The surface covered by this binder, a 68-residue minibinder, is a mostly helical face of a DUF3077 domain-containing protein from Pseudomonadota, where acidic side chains sit among small and greasy ones and a few aromatic residues lie close by in loops. The structures were modelled, and each verdict on binding comes from a score computed on a predicted interface, not from a measurement.

Target sequence: MPEHKHTPAPWLLEGRTVYALNADGFNRFCAQVQGAQTTPAELEANARLICAAPDLLQALEDCTALLSCYCKEEHEQCMRDARAAIARATGQA

Starting binder sequence: DDLEKLTKRFAANLKNLGEKGIIDKEIAEKAIKKLEEAVEKYKDDPEKMHKAIVEIIFEFFKEQAEKG

Predicted starting complex, target first:
Amino acid sequence: MPEHKHTPAPWLLEGRTVYALNADGFNRFCAQVQGAQTTPAELEANARLICAAPDLLQALEDCTALLSCYCKEEHEQCMRDARAAIARATGQA
Amino acid sequence: DDLEKLTKRFAANLKNLGEKGIIDKEIAEKAIKKLEEAVEKYKDDPEKMHKAIVEIIFEFFKEQAEKG
């Protein structure tokens, strides 16, 4: 698989802040999840999902690769949807 | 294509997602164990190994979806 342009895992979560560290332990990026009309519980859930994004993407890429040689007609739409999601997440759409 | 390597990486991803609470940890650990067993059991038969892995992956998704 080609190297993605986004910051590699692990992404980390502190409160509602998603961040990643470079090799020397300083922030490589930092993103605070905010929304004035959104409950704290929903914001925390959003942050957790964002924090898991690189893990989810890698799992989906690996899963679609493992399934690609086992392609029944009933699974074709699901596989197309998975590949489209990967393309959107990686800027290839 | 290194089926064993890709399968082990997928299993590691499931473990990470379970530890983060994104997927059900018990379902993930069950799938991980089955994947590791399939790789070892069918080490000399890549076609059977691949079929077993695909069936384990579909079962995992079905069980995860039933839990919500």
């Amino acid at each position: 698989m080609p190297e993605h342009k986004h910051t590699p895992a692990p992404w980390l979560l502190e409160g509602r802040t998603v961040y990643a560290l470079n090799a020397d332990g300083f922030n490589r990026f930092c993103a605070q999840v905010q929304g004035a009309q959104t409950t704290p519980a929903e914001l925390e859930a959003n942050a957790r999902l964002i924090c898991a994004a690189p893990d989810l993407l890698q799992a989906l890429e690996d899963c679609t690769a493992l399934l690609s040689c086992y392609c029944k007609e009933e699974h074709e739409q699901c596989m197309r949807d998975a590949r489209a999601a990967i393309a959107r997440a990686t800027g290839q759409a | 294509d290194d089926l064993e390597k890709l399968t082990k990486r997928f299993a590691a991803n499931l473990k990470n997602l379970g530890e983060k609470g994104i997927i059900d940890k018990e379902i993930a650990e069950k799938a991980i164990k089955k994947l590791e067993e399939a790789v070892e059991k069918y080490k000399d038969d890549p076609e059977k190994m691949h079929k077993a892995i695909v069936e384990i992956i579909f079962e995992f998704f079905k069980e995860q979806a039933e839990k919500g």

On the target, the helical part of this face includes R48, C51, A52, D55, L56, Q58, A59, D62, C63, A65, L66 and L67, with H75 further along. W11 and Y70 are in loops. The binder met it with two helices. From helix 1, L6, R9, F10, N13, L17 and K20 faced the target, with R9 paired to D62 and K20 to D55 through salt bridges. From helix 3, H50, I53, V54, I57, F58 and F61 lay mainly against L66, L67, Y70 and H75. The starting binder was the first parent sequence.

The first design carried one mutation, N13S, in the middle of helix 1. It ranked far better than the parent sequence and replaced it. N13 had rested against the target's Q58 and A59; S13 touched only A59, while the binder's N16 gained contact with D55 and K20 with C51. The smaller polar side chain probably suited the tight space beside A59.

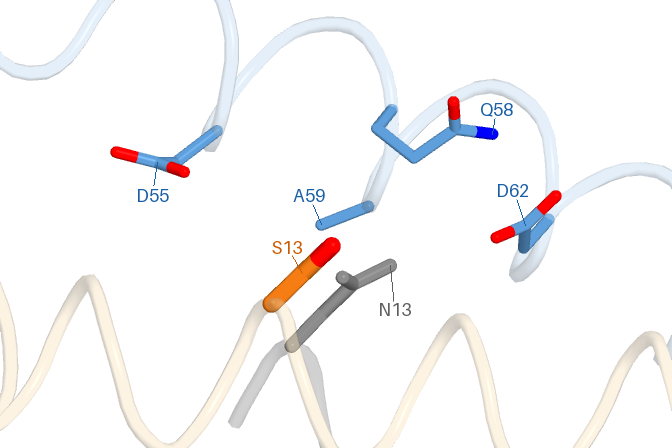
Close-up of N13S, with the old side chain in gray, the new one in orange and the target's D55, Q58, A59 and D62 in blue. In every panel, a dashed line is a polar contact in that particular model; the text goes by what most predictions agree on, which may be fewer bonds.

The next design combined S13N and K20T, both on helix 1. Its predicted binding was greatly reduced, so the parent sequence kept S13 and K20. N13 regained Q58 and added a hydrogen bond to D62, but T20 lost everything K20 had held: the salt bridge with D55, hydrogen bonds to the backbone of W11 and C51, and packing on C51 and A52. N16 also let go of D55. Threonine is short and uncharged, which may explain the loss at position 20, though the two mutations were not separated.

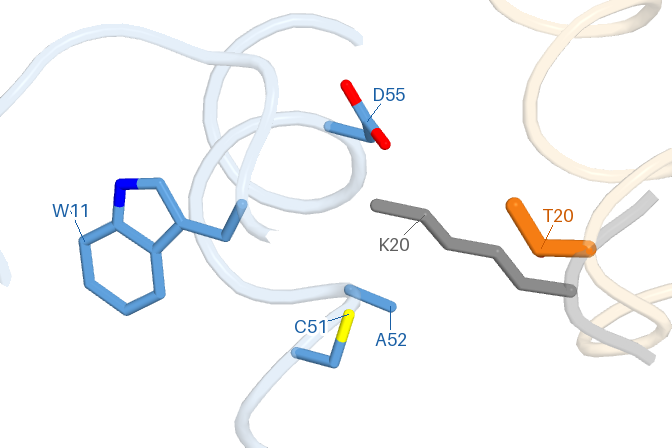
Close-up of K20T, showing the target residues W11, C51, A52 and D55.

L6R and K20L came together in the following design, one near the start of helix 1 and one near its end. The pair was superior by the score and became part of the parent sequence. R6 still lay on D62, A65 and L66, as L6 had, and added a salt bridge with D62, a natural match of opposite charges. L20 gave up the lysine's polar contacts, keeping A52 and gaining a hydrogen bond from its own backbone to R48. The contacts do not show why losing the D55 salt bridge was affordable, or how much each mutation contributed.

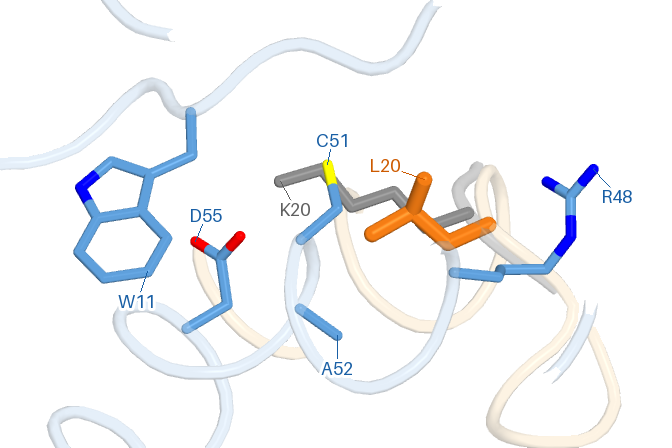
Close-up of K20L, showing the target residues W11, R48, C51, A52 and D55.

Another design changed two neighbors on the same face of helix 1, F10H and S13Q. It ranked far worse, and neither mutation was kept. In the parent sequence F10 packed on A59, D62 and C63, and S13 on A59. The model gave no dependable placement for H10 or Q13, so their new contacts cannot be read. Replacing a greasy ring with a more polar one may have hurt, but the larger side chain at position 13 could be involved too.

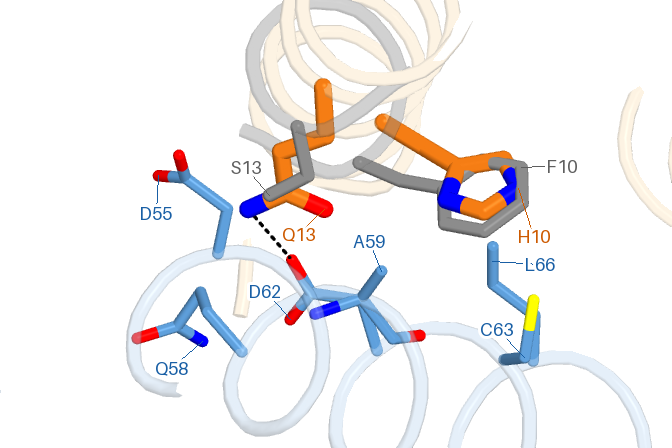
Close-up of F10H and S13Q, showing the target residues D55, Q58, A59, D62, C63 and L66.

S13A was then tested alone. It was predicted to bind more weakly, a plain loss, and S13 stayed. A13 touched D55 and Q58 as well as A59, and the backbone of F10 gained a hydrogen bond to D62, so the contacts alone would have suggested the opposite. Alanine is small but has no hydroxyl; the spot may favor a side chain that is both small and polar.

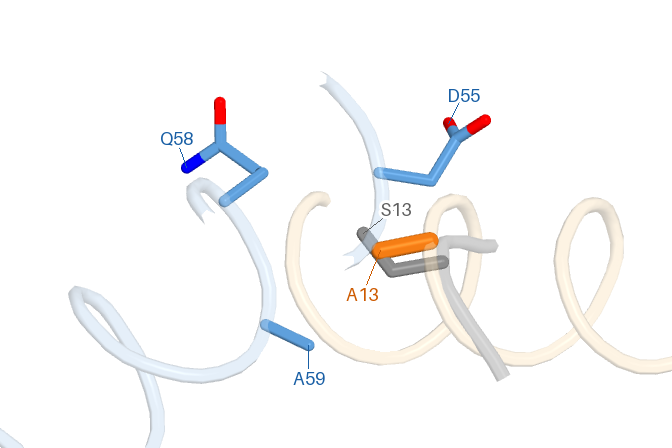
Close-up of S13A, showing the target residues D55, Q58 and A59.

Four helix 1 mutations, K5I, R6S, N16A and L20K, made up the next design. It was inferior by the score, and the parent sequence was unchanged. Position 5 had no lasting contact before or after. S6 kept only L66, losing D62 and A65, and A16 still packed on D55 but lost its hydrogen bond. K20 recovered its salt bridge with D55 and its bonds to the backbone of W11 and C51, yet the design did not rise. The lost polar contacts at positions 6 and 16 are a likely part of the reason, though no single mutation can be blamed.

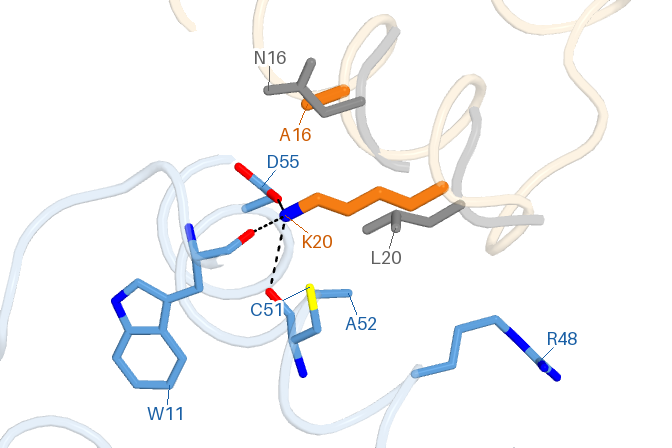
Close-up of L20K and N16A, showing the target residues W11, R48, C51, A52 and D55.

R9K on helix 1 was paired with I57F on helix 3. Predicted binding was much reduced, and R9 and I57 remained. K9 kept its contact with Q58 but lost D62 altogether, including the salt bridge. F57 held L66 and L67 and added C63, while nearby I53 lost L66 and S13 shifted from A59 to D55. The missing charge pair with D62 may have mattered, but the bulkier ring on helix 3 may have as well.

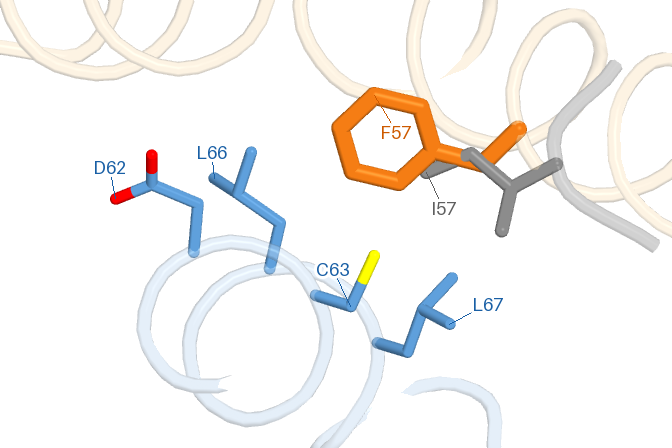
Close-up of I57F, showing the target residues D62, C63, L66 and L67.

R6L, R9K, S13R and L20T were spread along helix 1 in a single design. It ranked far worse and left the parent sequence as it was. None of the four new side chains was placed with confidence, so there are no contacts to compare. Both arginines that had paired with D62 were gone, which is a plausible contributor, but four simultaneous mutations allow no firmer conclusion.

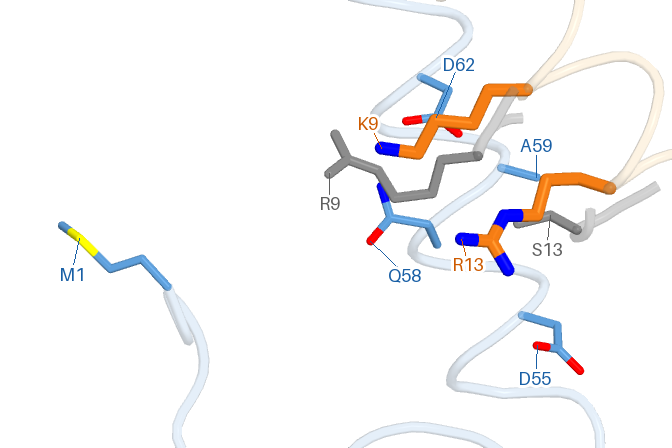
Close-up of S13R and R9K, showing the target residues M1, D55, Q58, A59 and D62.

L20F, late in helix 1, and I53F, on helix 3, each put in a phenylalanine. The design was predicted to bind far more weakly, and both original residues were retained. F20 kept the backbone hydrogen bond to R48 and the packing on A52, and also reached C51. F53, in contrast, lost I53's contact with L66. The larger ring may have fitted poorly at position 53, although the result belongs to the pair.

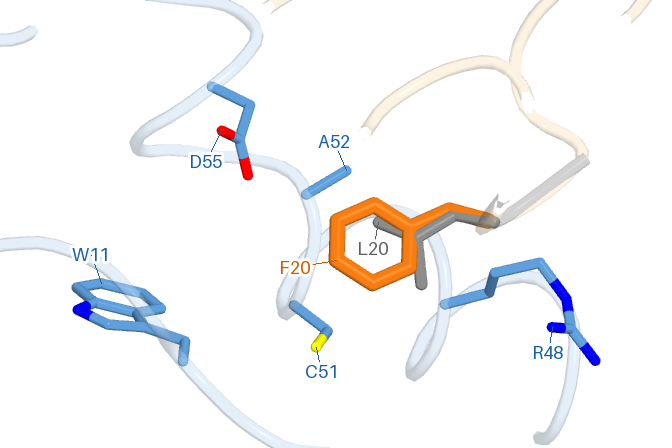
Close-up of L20F, showing the target residues W11, R48, C51, A52 and D55.

S13Y on helix 1 and H50V on helix 3 were tried together. By the score the design was far inferior, and the parent sequence stood. H50 had made a hydrogen bond to the backbone of L66 and packed on Y70, whereas valine's side chain cannot form such a bond. Neither Y13 nor V50 had a reliable modelled position. Tyrosine's size beside A59 is a second possible cause.

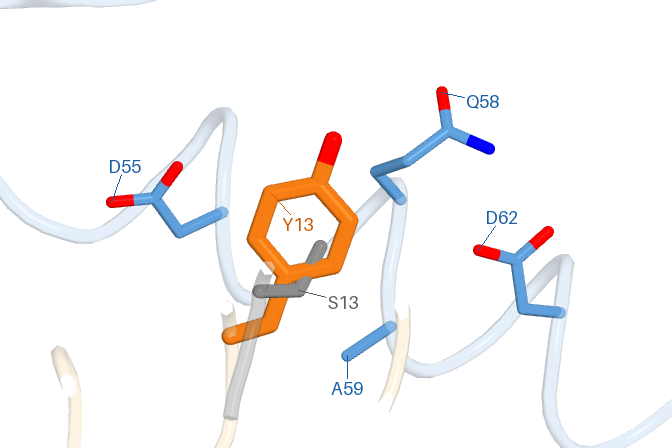
Close-up of S13Y, showing the target residues D55, Q58, A59 and D62.

The next design joined N16R on helix 1, V54A and F61L on helix 3, and G68Q at the tail. It ranked better, and all four mutations entered the parent sequence. N16 had packed on D55 with a hydrogen bond; R16 formed a salt bridge with D55 and a hydrogen bond to the backbone of W11. A54 kept Y70 but lost L67, L61 only grazed C63 and L67, and Q68 touched nothing steadily. F58 gained Y70 and H75. Arginine's positive charge near D55 is the clearest likely benefit, but it was not isolated.

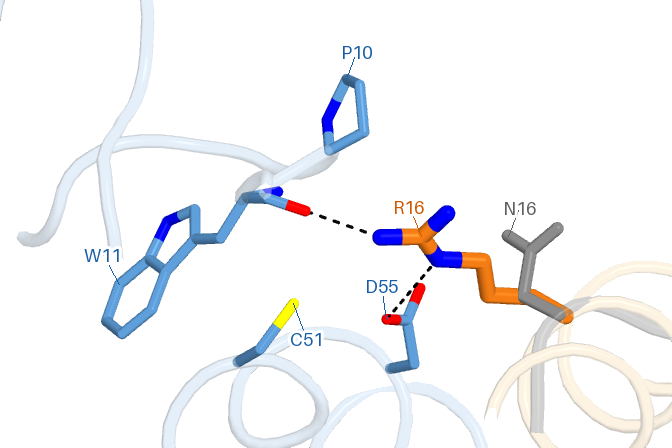
Close-up of N16R, showing the target residues P10, W11, C51 and D55.

R9I, R16V, I23V and H50A formed another combination, across helix 1, the loop after it and helix 3. Its predicted binding was far weaker, so none was adopted. I9 and V16 kept their packing on Q58 and D55, but the salt bridges to D62 and D55 vanished. A50 still touched Y70 without the bond to the backbone of L66, and I22 lost R48. Position 23 had no steady contact either way. The loss of charged and polar contacts probably counted, with the shares unknown.

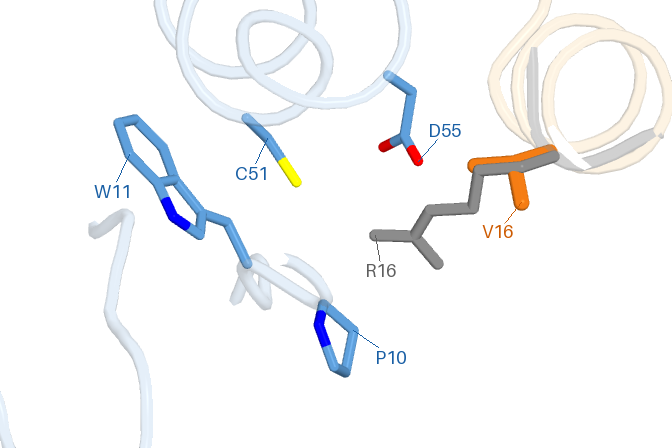
Close-up of R16V, showing the target residues P10, W11, C51 and D55.

L3F, at the start of helix 1, was combined with R16M. The design ranked far worse, and L3 and R16 were kept. F3 packed more firmly on L66 than L3 had. M16 still lay on D55 but had neither the salt bridge nor the hydrogen bond to W11's backbone, and H50 lost its bond to the backbone of L66. Methionine is long but uncharged, so reach alone may not replace arginine here.

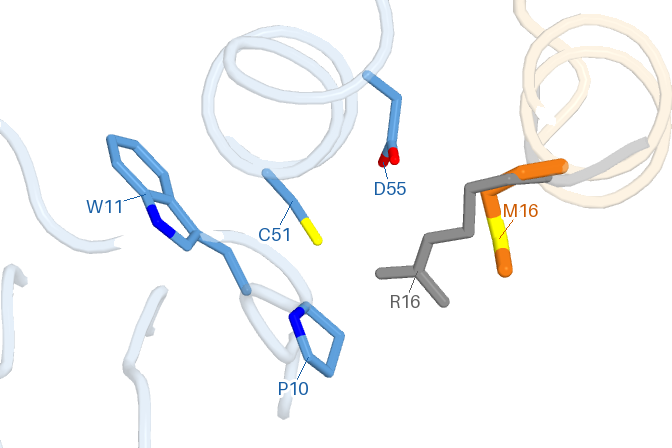
Close-up of R16M, showing the target residues P10, W11, C51 and D55.

D1M, R6A, S13R and I22V came next, with positions 1 and 22 in loops and the others on helix 1. This design too was far inferior by the score, and the parent sequence did not change. M1 gained A65, and R13 gained D55 and Q58, including a salt bridge with D55. A6, however, merely grazed D62 and L66, and V22 held R48 and A52 only loosely. The missing charge pair between R6 and D62 may have outweighed the gains, but the mutations cannot be told apart.

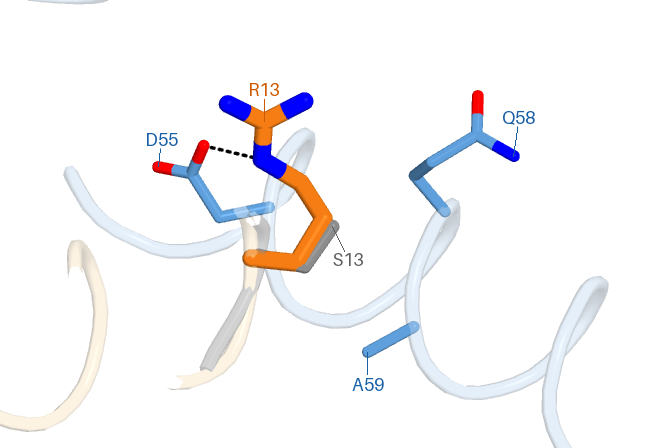
Close-up of S13R, showing the target residues D55, Q58 and A59.

F10R was a lone mutation on helix 1. It was predicted to weaken binding greatly, and F10 remained. F10 had packed on A59, D62, C63 and L66; R10 had no trustworthy placement. Although D62 is acidic, most of this pocket is small or greasy, which probably suits an aromatic ring better than a charged chain.

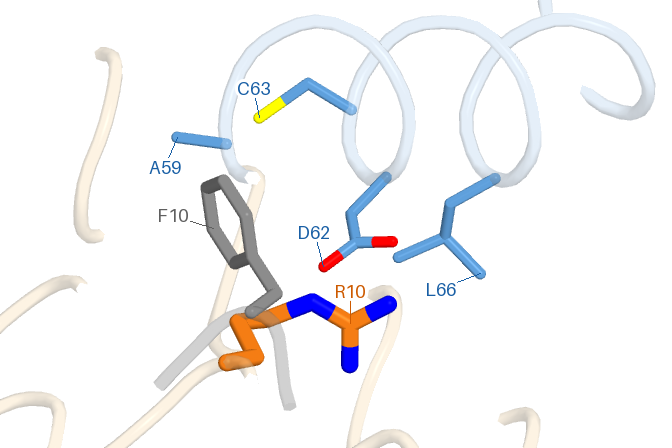
Close-up of F10R, showing the target residues A59, D62, C63 and L66.

R6H and R16I, both on helix 1, shared the next design. It ranked far worse, and both arginines stayed. H6 kept D62, A65 and L66 and exchanged the salt bridge for a hydrogen bond to D62, while R9 gained packing on D62. I16 kept only its packing on D55. Losing full positive charge at both positions may explain the drop, without showing which mattered more.

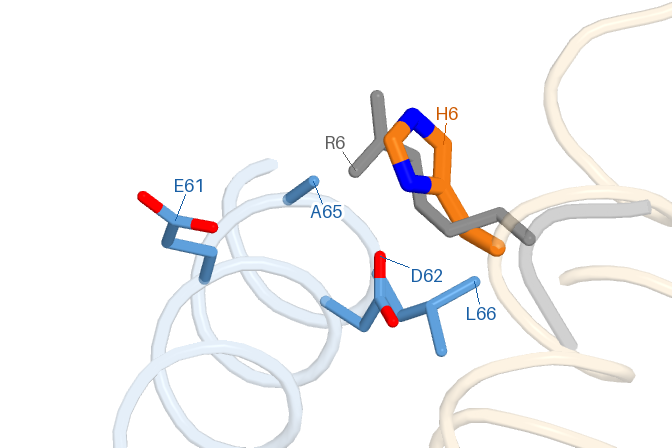
Close-up of R6H, showing the target residues E61, D62, A65 and L66.

R6M on helix 1 was joined by L61Q on helix 3. Predicted binding was reduced, a plain loss, and the parent sequence was left intact. M6 packed on D62, A65 and L66 just as R6 had, but without the salt bridge. Q61 grazed C63 and L67 exactly as L61 did. The absent charge at position 6 is the most visible difference, though L61Q could also have contributed.

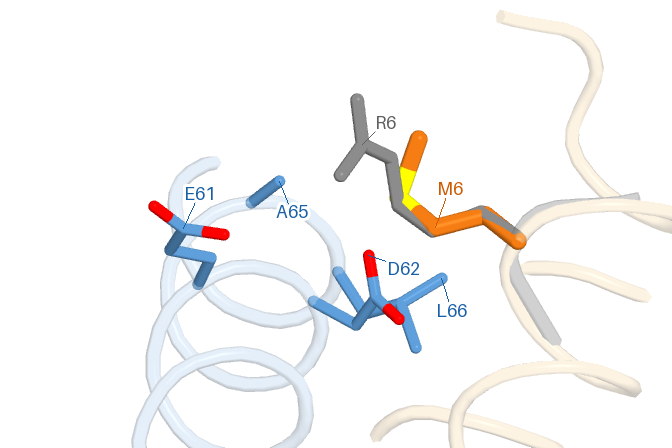
Close-up of R6M, showing the target residues E61, D62, A65 and L66.

The best design overall was therefore the parent sequence carrying L6R, N13S, N16R, L20K's predecessor L20, V54A, F61L and G68Q, and it ranked far better than the starting binder.

Best binder sequence: DDLEKRTKRFAASLKRLGELGIIDKEIAEKAIKKLEEAVEKYKDDPEKMHKAIAEIIFEFLKEQAEKQ

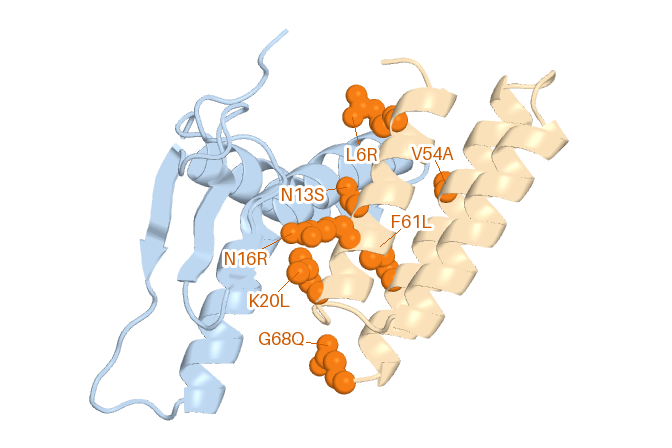
The whole complex, with the target in pale blue, the binder in pale orange and the side chains that differ from the start as orange spheres.

For this target, the predictions favor a helix 1 that sets positive charge against the acidic residues and keeps a greasy ring between them. Arginine at positions 6 and 9 pairs with D62, and arginine at 16 pairs with D55 while also reaching the backbone of W11. Every replacement tried for these arginines ranked lower, including lysine at 9 and histidine at 6, though always alongside other mutations. Position 10 calls for phenylalanine against A59, C63 and L66; arginine there failed by the score on its own. Position 13 favors serine. Alanine alone was worse, and asparagine, glutamine, arginine and tyrosine all appeared in designs that ranked far lower.

Position 20 is less clear. Leucine came in with a better design, and lysine, threonine and phenylalanine were each part of worse ones, but the contacts do not explain its advantage over lysine.

On helix 3, the predictions favor keeping H50 for its bond to the backbone of L66, and I53 and I57 for their greasy contacts with L66 and L67. F58 lies against L67, Y70 and H75 and was never changed. Alanine at 54 and leucine at 61 were accepted only as part of a group, so their own value is unknown.

The things to avoid, as far as these predictions go, are uncharged side chains opposite D55 and D62, bulk beside A59, and polar or charged replacements for F10. Extra contacts are also a poor guide by themselves: several designs gained them and still ranked lower.